# Minibinder mutations against small ribosomal subunit protein uS9

The binder covers two parts of small ribosomal subunit protein uS9: a largely helical patch where aromatic side chains lie among charged ones, and the extended C-terminal tail, rich in arginine and lysine. The binder itself is a 93-residue minibinder with three helices.

Target sequence: MTMTVIPQNSPIQATGRRKTATATVILKPGKGEVSINGKDLEFYFPTFVHRYEVFKPLEVIEGTKKFDIIAKARGGGLMGQAQALKLAVSRALIKYDPSYRSLLKKEGLLTRDPRMKERKKTGQPGARKRFQFSKR

Starting binder sequence: SVEDELYALMRRVKRAQDSDVSDRELRRQLKAFNREADRLADRMMRMFINSTDPAERELLRRLLREGARLLEFLEEEIAGAKIRIEEAERANQ

This is the structural model for those sequences.
Amino acid sequence: MTMTVIPQNSPIQATGRRKTATATVILKPGKGEVSINGKDLEFYFPTFVHRYEVFKPLEVIEGTKKFDIIAKARGGGLMGQAQALKLAVSRALIKYDPSYRSLLKKEGLLTRDPRMKERKKTGQPGARKRFQFSKR
Amino acid sequence: SVEDELYALMRRVKRAQDSDVSDRELRRQLKAFNREADRLADRMMRMFINSTDPAERELLRRLLREGARLLEFLEEEIAGAKIRIEEAERANQ
Repeated sequence: MTMTVIPQNSPIQATGRRKTATATVILKPGKGEVSINGKDLEFYFPTFVHRYEVFKPLEVIEGTKKFDIIAKARGGGLMGQAQALKLAVSRALIKYDPSYRSLLKKEGLLTRDPRMKERKKTGQPGARKRFQFSKR
Repeated sequence: SVEDELYALMRRVKRAQDSDVSDRELRRQLKAFNREADRLADRMMRMFINSTDPAERELLRRLLREGARLLEFLEEEIAGAKIRIEEAERANQ
């Protein structure tokens, strides 16, 4: 007798929004492949900061090589889409395994924060600022 | 190590911000630092994805967060310098 492990026909799906950006993800067990609008993650987001937004939920739950993600994103700018994707991935992970909720919540990856991550500095140029190191 | 590279880059950024160079020269330096930081952060992310050592992974997780903070800081200061340059040029009209 041969046992075949076949995934379900209805993979886990979730949606996220940030301002005018909307993202929908399909999450399934895999080897860490991420596709957005038919493109790989590095092609869709060439800037590290945007990629890191999408990567962060997977990093927090140690799942960067455990899941494949197929996503659609639309509307807004690239950072808005990255933030919408972050929320969508976080929600999909909780649907997959509810025990991830506490870790994702602790890192602030579940809250819809309409203004906390928005860059607000553009209209008031200040003096040069010091970069504050995070010591070990 | 990547940790040493990140902290060395942070110190170079701090020295540039503290220097007497013009805002135009500062902006040029900050843009170069931004490219360096982006490449280093990308390298650290690839190392994290490929690492199986829990201690290394925990270090890289911290360094990735710090790299992201540095990149956000650099973007803000590059934009601030541009605004200061434009205001100074406008005042010379």

All structures and binding effects here are computed estimates that would need confirming by experiment. Each mutant is built on the current lead, initially the starting design, and compared with it. Mutated positions always belong to the binder.

## L to Y at position 26

Introducing Y at position 26 is predicted to leave binding about the same. On helix 2, L26 rests against R128 in the target's tail, and tyrosine does likewise. Either side chain seems an adequate surface for the arginine, and the current lead keeps L26.

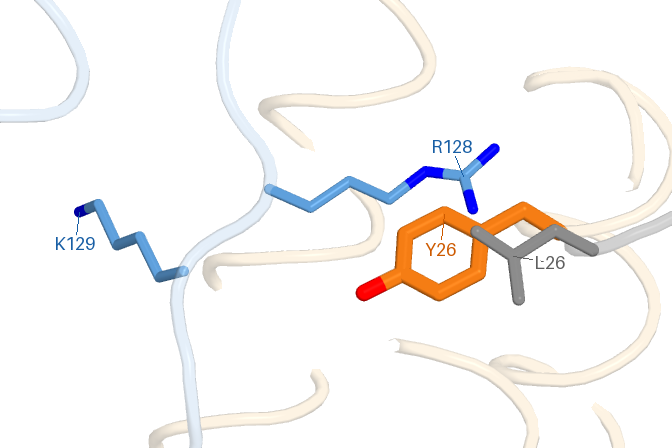
L to Y at position 26 near target R128 and K129, with the old side chain gray, the new one orange and target residues blue. In every panel, a dashed line is a polar contact in that particular model; the discussion ignores those that don't recur across predictions.

## D to E at position 38

Swapped into the current lead, E at position 38 impairs predicted binding. D38, on helix 2, hydrogen-bonds to the backbone of target F48, whereas glutamate lies against target T47. The binder shifts, and its D42 loses a salt bridge with target R51. The extra methylene probably spoils the hydrogen bond's geometry, so D38 stays.

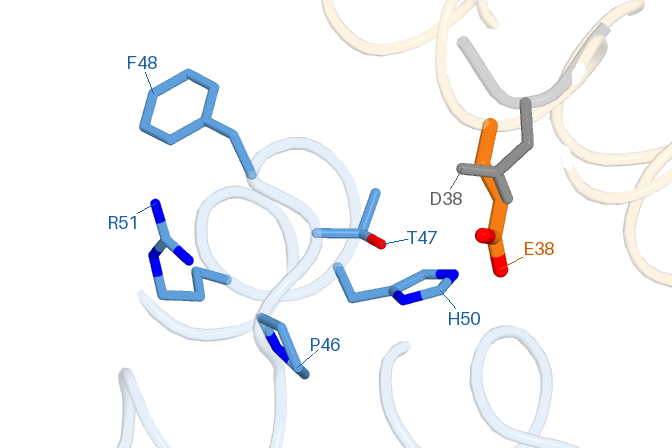
D to E at position 38, with target T47, F48 and R51.

## F to Q at position 48 and A to H at position 68

With Q48 and H68 together, predicted affinity is roughly retained. Binder F48, on helix 2, touches target F55 and E59, while glutamine reaches only E59. On helix 3, histidine keeps alanine's contact with target Y52 and adds target F48 and V49. A loss at one site may offset a gain at the other, but the pair cannot establish that. Neither is carried forward.

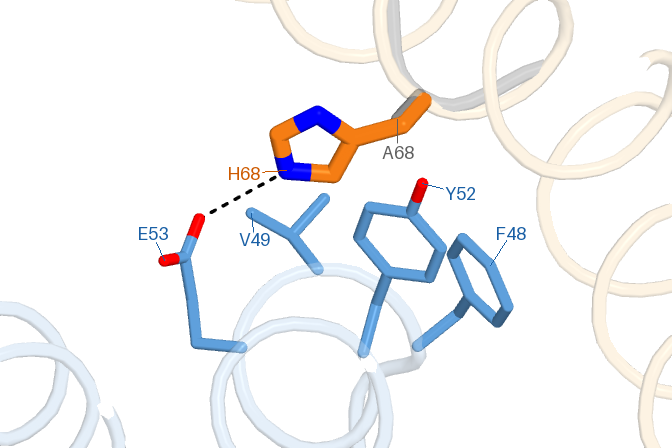
A to H at position 68, with target F48, V49, Y52 and E53.

## I to D at position 49 and E to F at position 75

As modelled, D49 with F75 is a loss for binding. I49, on helix 2, sits against target F55 and K65; aspartate gives up that packing and makes only a backbone hydrogen bond to K65. E75, on helix 3, grazes target V49, and phenylalanine finds no lasting partner. Lost hydrophobic contact at position 49 is a plausible cause, though neither mutation is tested alone. Both are dropped.

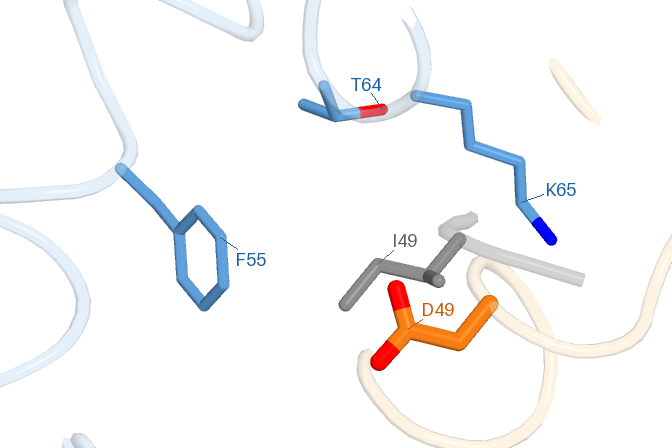
I to D at position 49, with target F55, T64 and K65.

## D to W at position 23 and R to Y at position 84

The computed affinity of the W23 and Y84 mutant comes out behind the current lead. On helix 2, D23 forms a salt bridge with target R128, which tryptophan replaces with packing along target G126 to R128. On helix 3, R84 hydrogen-bonds to the backbone of target G126, while tyrosine leans on target P125. Binder E77 also loses its hydrogen bond to the target K129 backbone. Aromatic packing apparently fails to repay these polar losses, and the pair is set aside.

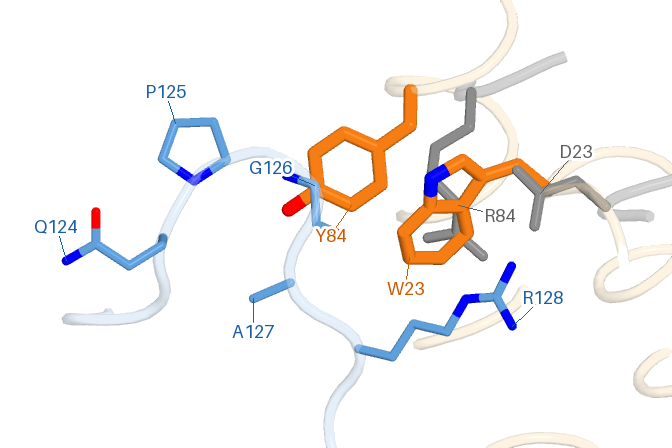
D to W at position 23 and R to Y at position 84, with target Q124 through R128.

## A to M at position 41

For M at position 41, the predicted outcome is a large loss of affinity. A41, on helix 2, lies against target F48. The mutant yields no reliable bound structure, so its contacts cannot be read, but the likely trouble is too little room for a long side chain. A41 stays.

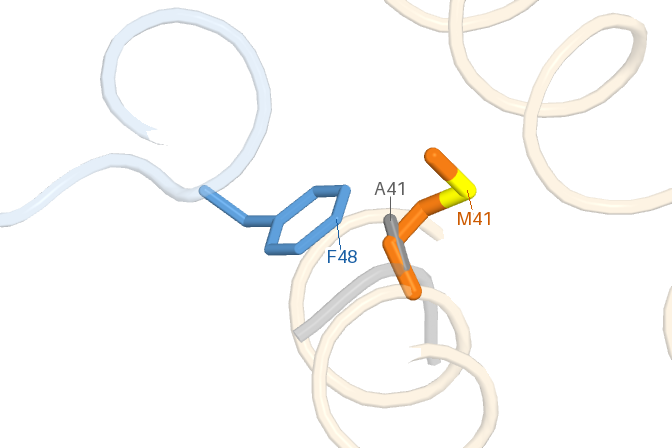
A to M at position 41, with target F48.

## V to Q at position 21

Introducing Q at position 21 is expected to leave binding intact. This loop residue hydrogen-bonds to target R128 through its backbone both before and after, which may explain why the side chain matters little. The current lead keeps V21.

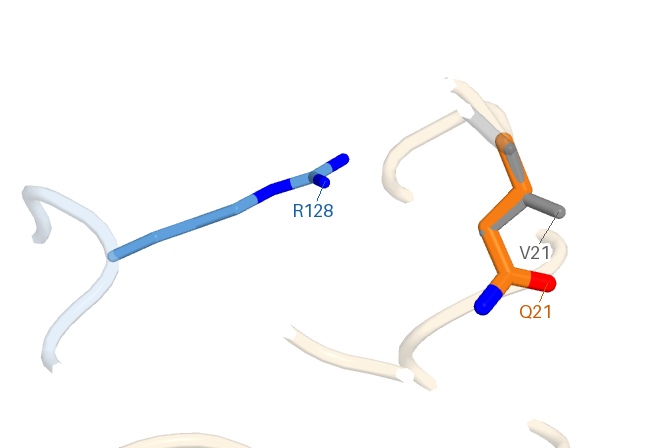
V to Q at position 21, with target R128.

## E to N at position 3 and F to D at position 48

Placed in the current lead, N3 and D48 severely impair predicted binding. E3, on helix 1, has no persistent target contact, while binder F48 lies against target F55 and E59. The mutant cannot be placed on the target with confidence. Aspartate would remove an aromatic contact and bring negative charge near target E59, making it the likelier culprit, although the pair does not isolate it. Neither is kept.

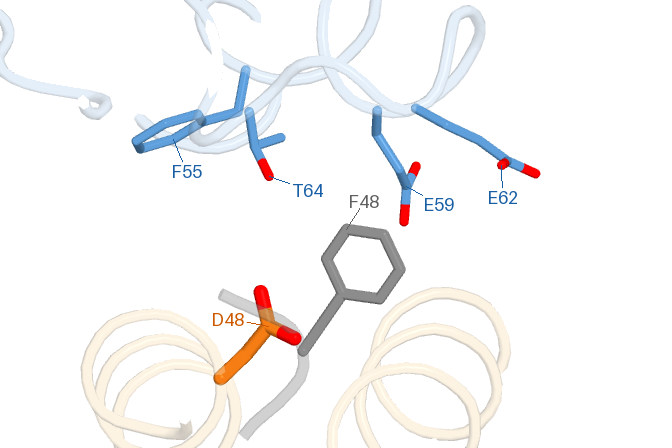
F to D at position 48, with target F55, E59, E62 and T64.

## L to D at position 71

With D at position 71, predicted affinity is greatly diminished. L71, on helix 3, covers target F48 and V49, and no dependable complex emerges for the mutant. Burying a carboxylate against these nonpolar residues would presumably be costly, so L71 remains.

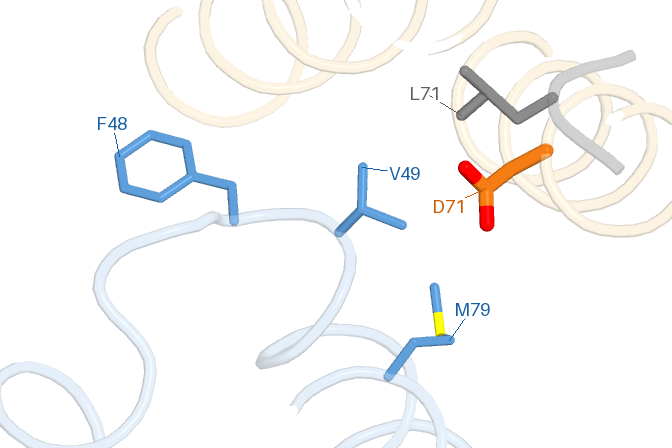
L to D at position 71, with target F48, V49 and M79.

## A to L at position 68

As modelled, L at position 68 is a non-event for binding. Leucine keeps the contact with target Y52 and extends to target V49. More nonpolar contact here seems to bring little by itself, and the mutation is not adopted.

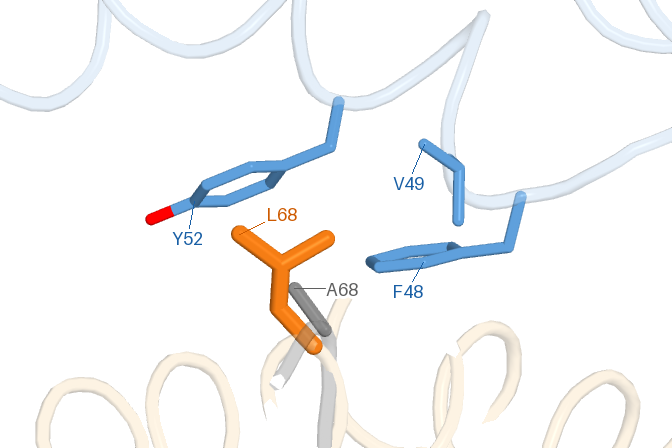
A to L at position 68, with target F48, V49 and Y52.

## A to S at position 41

The computed affinity of the S41 mutant comes out about even with the current lead. Serine sits against target F48 just as alanine does. Set beside the methionine result, this suggests that size matters more here than slight polarity. A41 is retained.

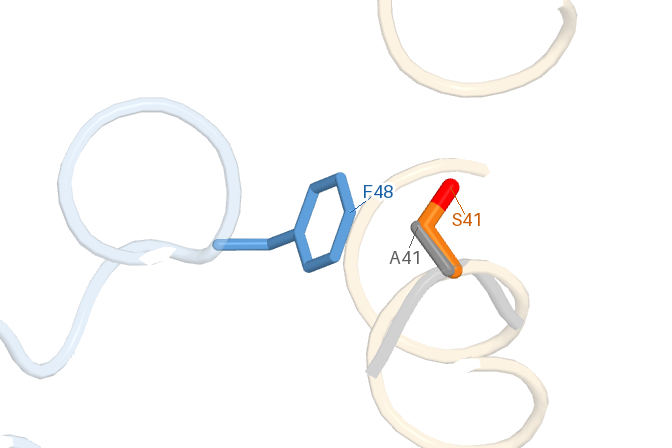
A to S at position 41, with target F48.

## E to Y at position 75

For Y at position 75, the prediction is essentially no change in affinity. Glutamate only brushes target V49, and tyrosine makes no stable contact, so E75 stays. Tolerance of an aromatic ring here supports the idea that D49 caused the loss when paired with F75.

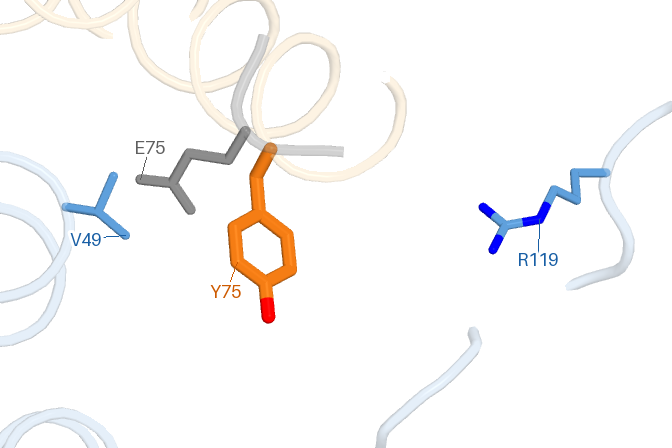
E to Y at position 75, with target V49 and R119.

## K to N at position 14

Introducing N at position 14 is predicted to raise binding. K14, on helix 1, touches target F133 but holds a positive charge near target R130. Asparagine instead fits against target R130 and F131 and hydrogen-bonds to the F131 backbone. Relief of repulsion and the new bond probably both help, since an extended tail leaves backbone groups free to pair with an amide. This mutant becomes the current lead.

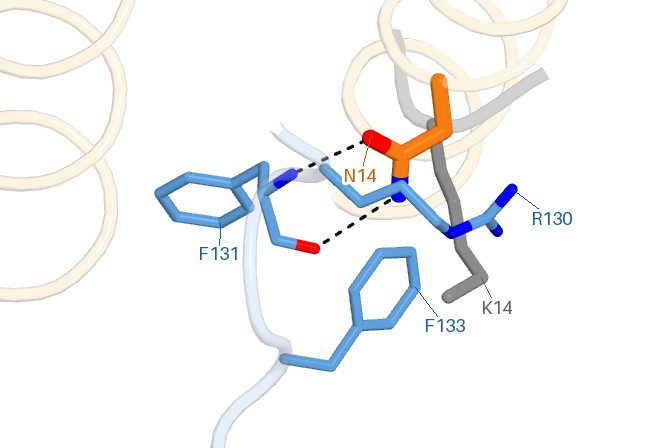
K to N at position 14, with target R130, F131 and F133.

## E to L at position 66 and E to I at position 72

Swapped into the current lead, L66 and I72 boost predicted binding. Both lie on helix 3. Position 66 trades a hydrogen bond to target S134 for packing against target F131, while position 72 has no consistent target contact in either form. Elsewhere, binder R65 gains a salt bridge with target E59. A more hydrophobic setting for F131 may explain the gain, but the credit belongs to the pair, and both join the current lead.

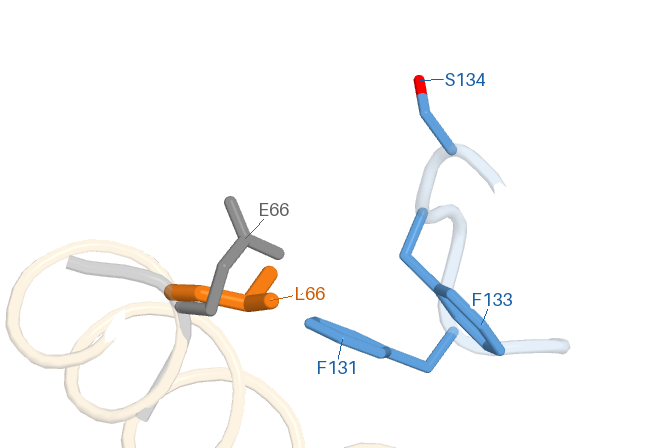
E to L at position 66, with target F131, F133 and S134.

## A to E at position 68

With E at position 68, predicted affinity improves over the current lead. Glutamate preserves the contact with target Y52 and adds a salt bridge to target K56, despite lying near the like-charged target E53. Leucine added only packing and gave no gain, as did histidine in its double mutant, so the charge pair is the probable benefit. E68 is carried forward.

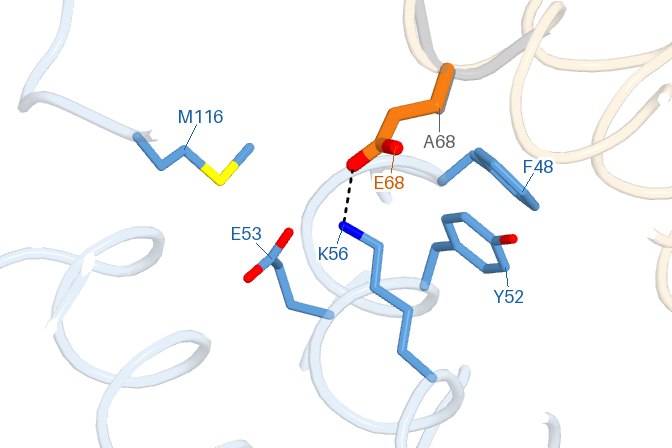
A to E at position 68, with target Y52, E53 and K56.

## V to Y at position 21

As modelled, Y at position 21 makes little difference to binding. The backbone hydrogen bond to target R128 persists, as it does with glutamine, again suggesting that the main chain does the work. V21 stays.

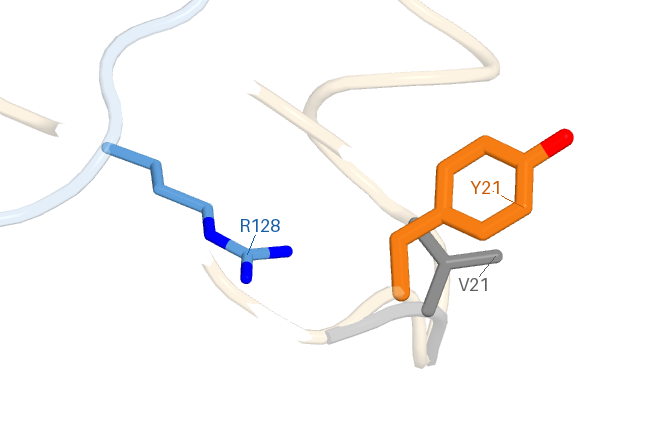
V to Y at position 21, with target R128.

## Final design

The best design overall carries K to N at position 14, E to L at position 66, A to E at position 68 and E to I at position 72. Its predicted binding is far better than that of the starting design.

Final binder sequence: SVEDELYALMRRVNRAQDSDVSDRELRRQLKAFNREADRLADRMMRMFINSTDPAERELLRRLLRLGERLLIFLEEEIAGAKIRIEEAERANQ

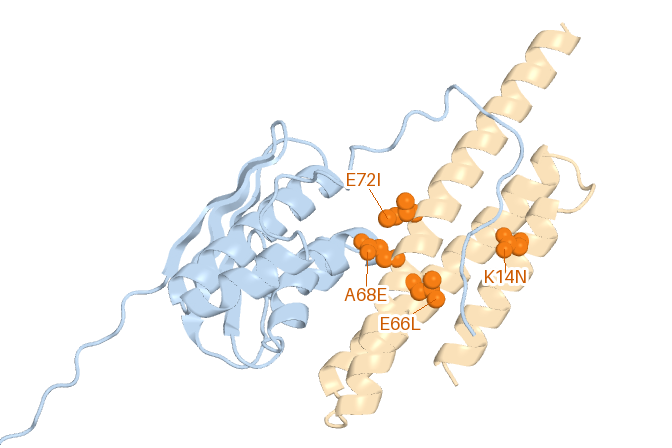
The whole final complex, with the target pale blue, the binder pale orange and side chains that differ from the start as orange spheres.

## What uS9 wants from a binder

On the helical patch, the predictions favor hydrophobic cover for target F48, V49, Y52 and F55, supplied by binder M45, F48, I49, L64 and L71. Position 41 suits a small residue, alanine or serine, and position 38 prefers aspartate to glutamate. Complementary charges surround this cover, with binder E68 meeting target K56 and binder R57 and R61 meeting target E62.

Along the tail, they favor polar groups that bond to the target backbone, as binder N14, Q17, E77 and R84 do, and an acid at position 23 for target R128. Binder M10, L66, L70 and F73 give target F131 a nonpolar seat, although L66 is tested only alongside I72.

Positions 21, 26 and 75 tolerate the single mutations tried, without predicted gain. The predictions argue against bulk at position 41, lysine at position 14 beside target R130, exchanging both D23 and R84 for aromatics, and aspartate in the hydrophobic cover, clearly at position 71 and probably at positions 48 and 49.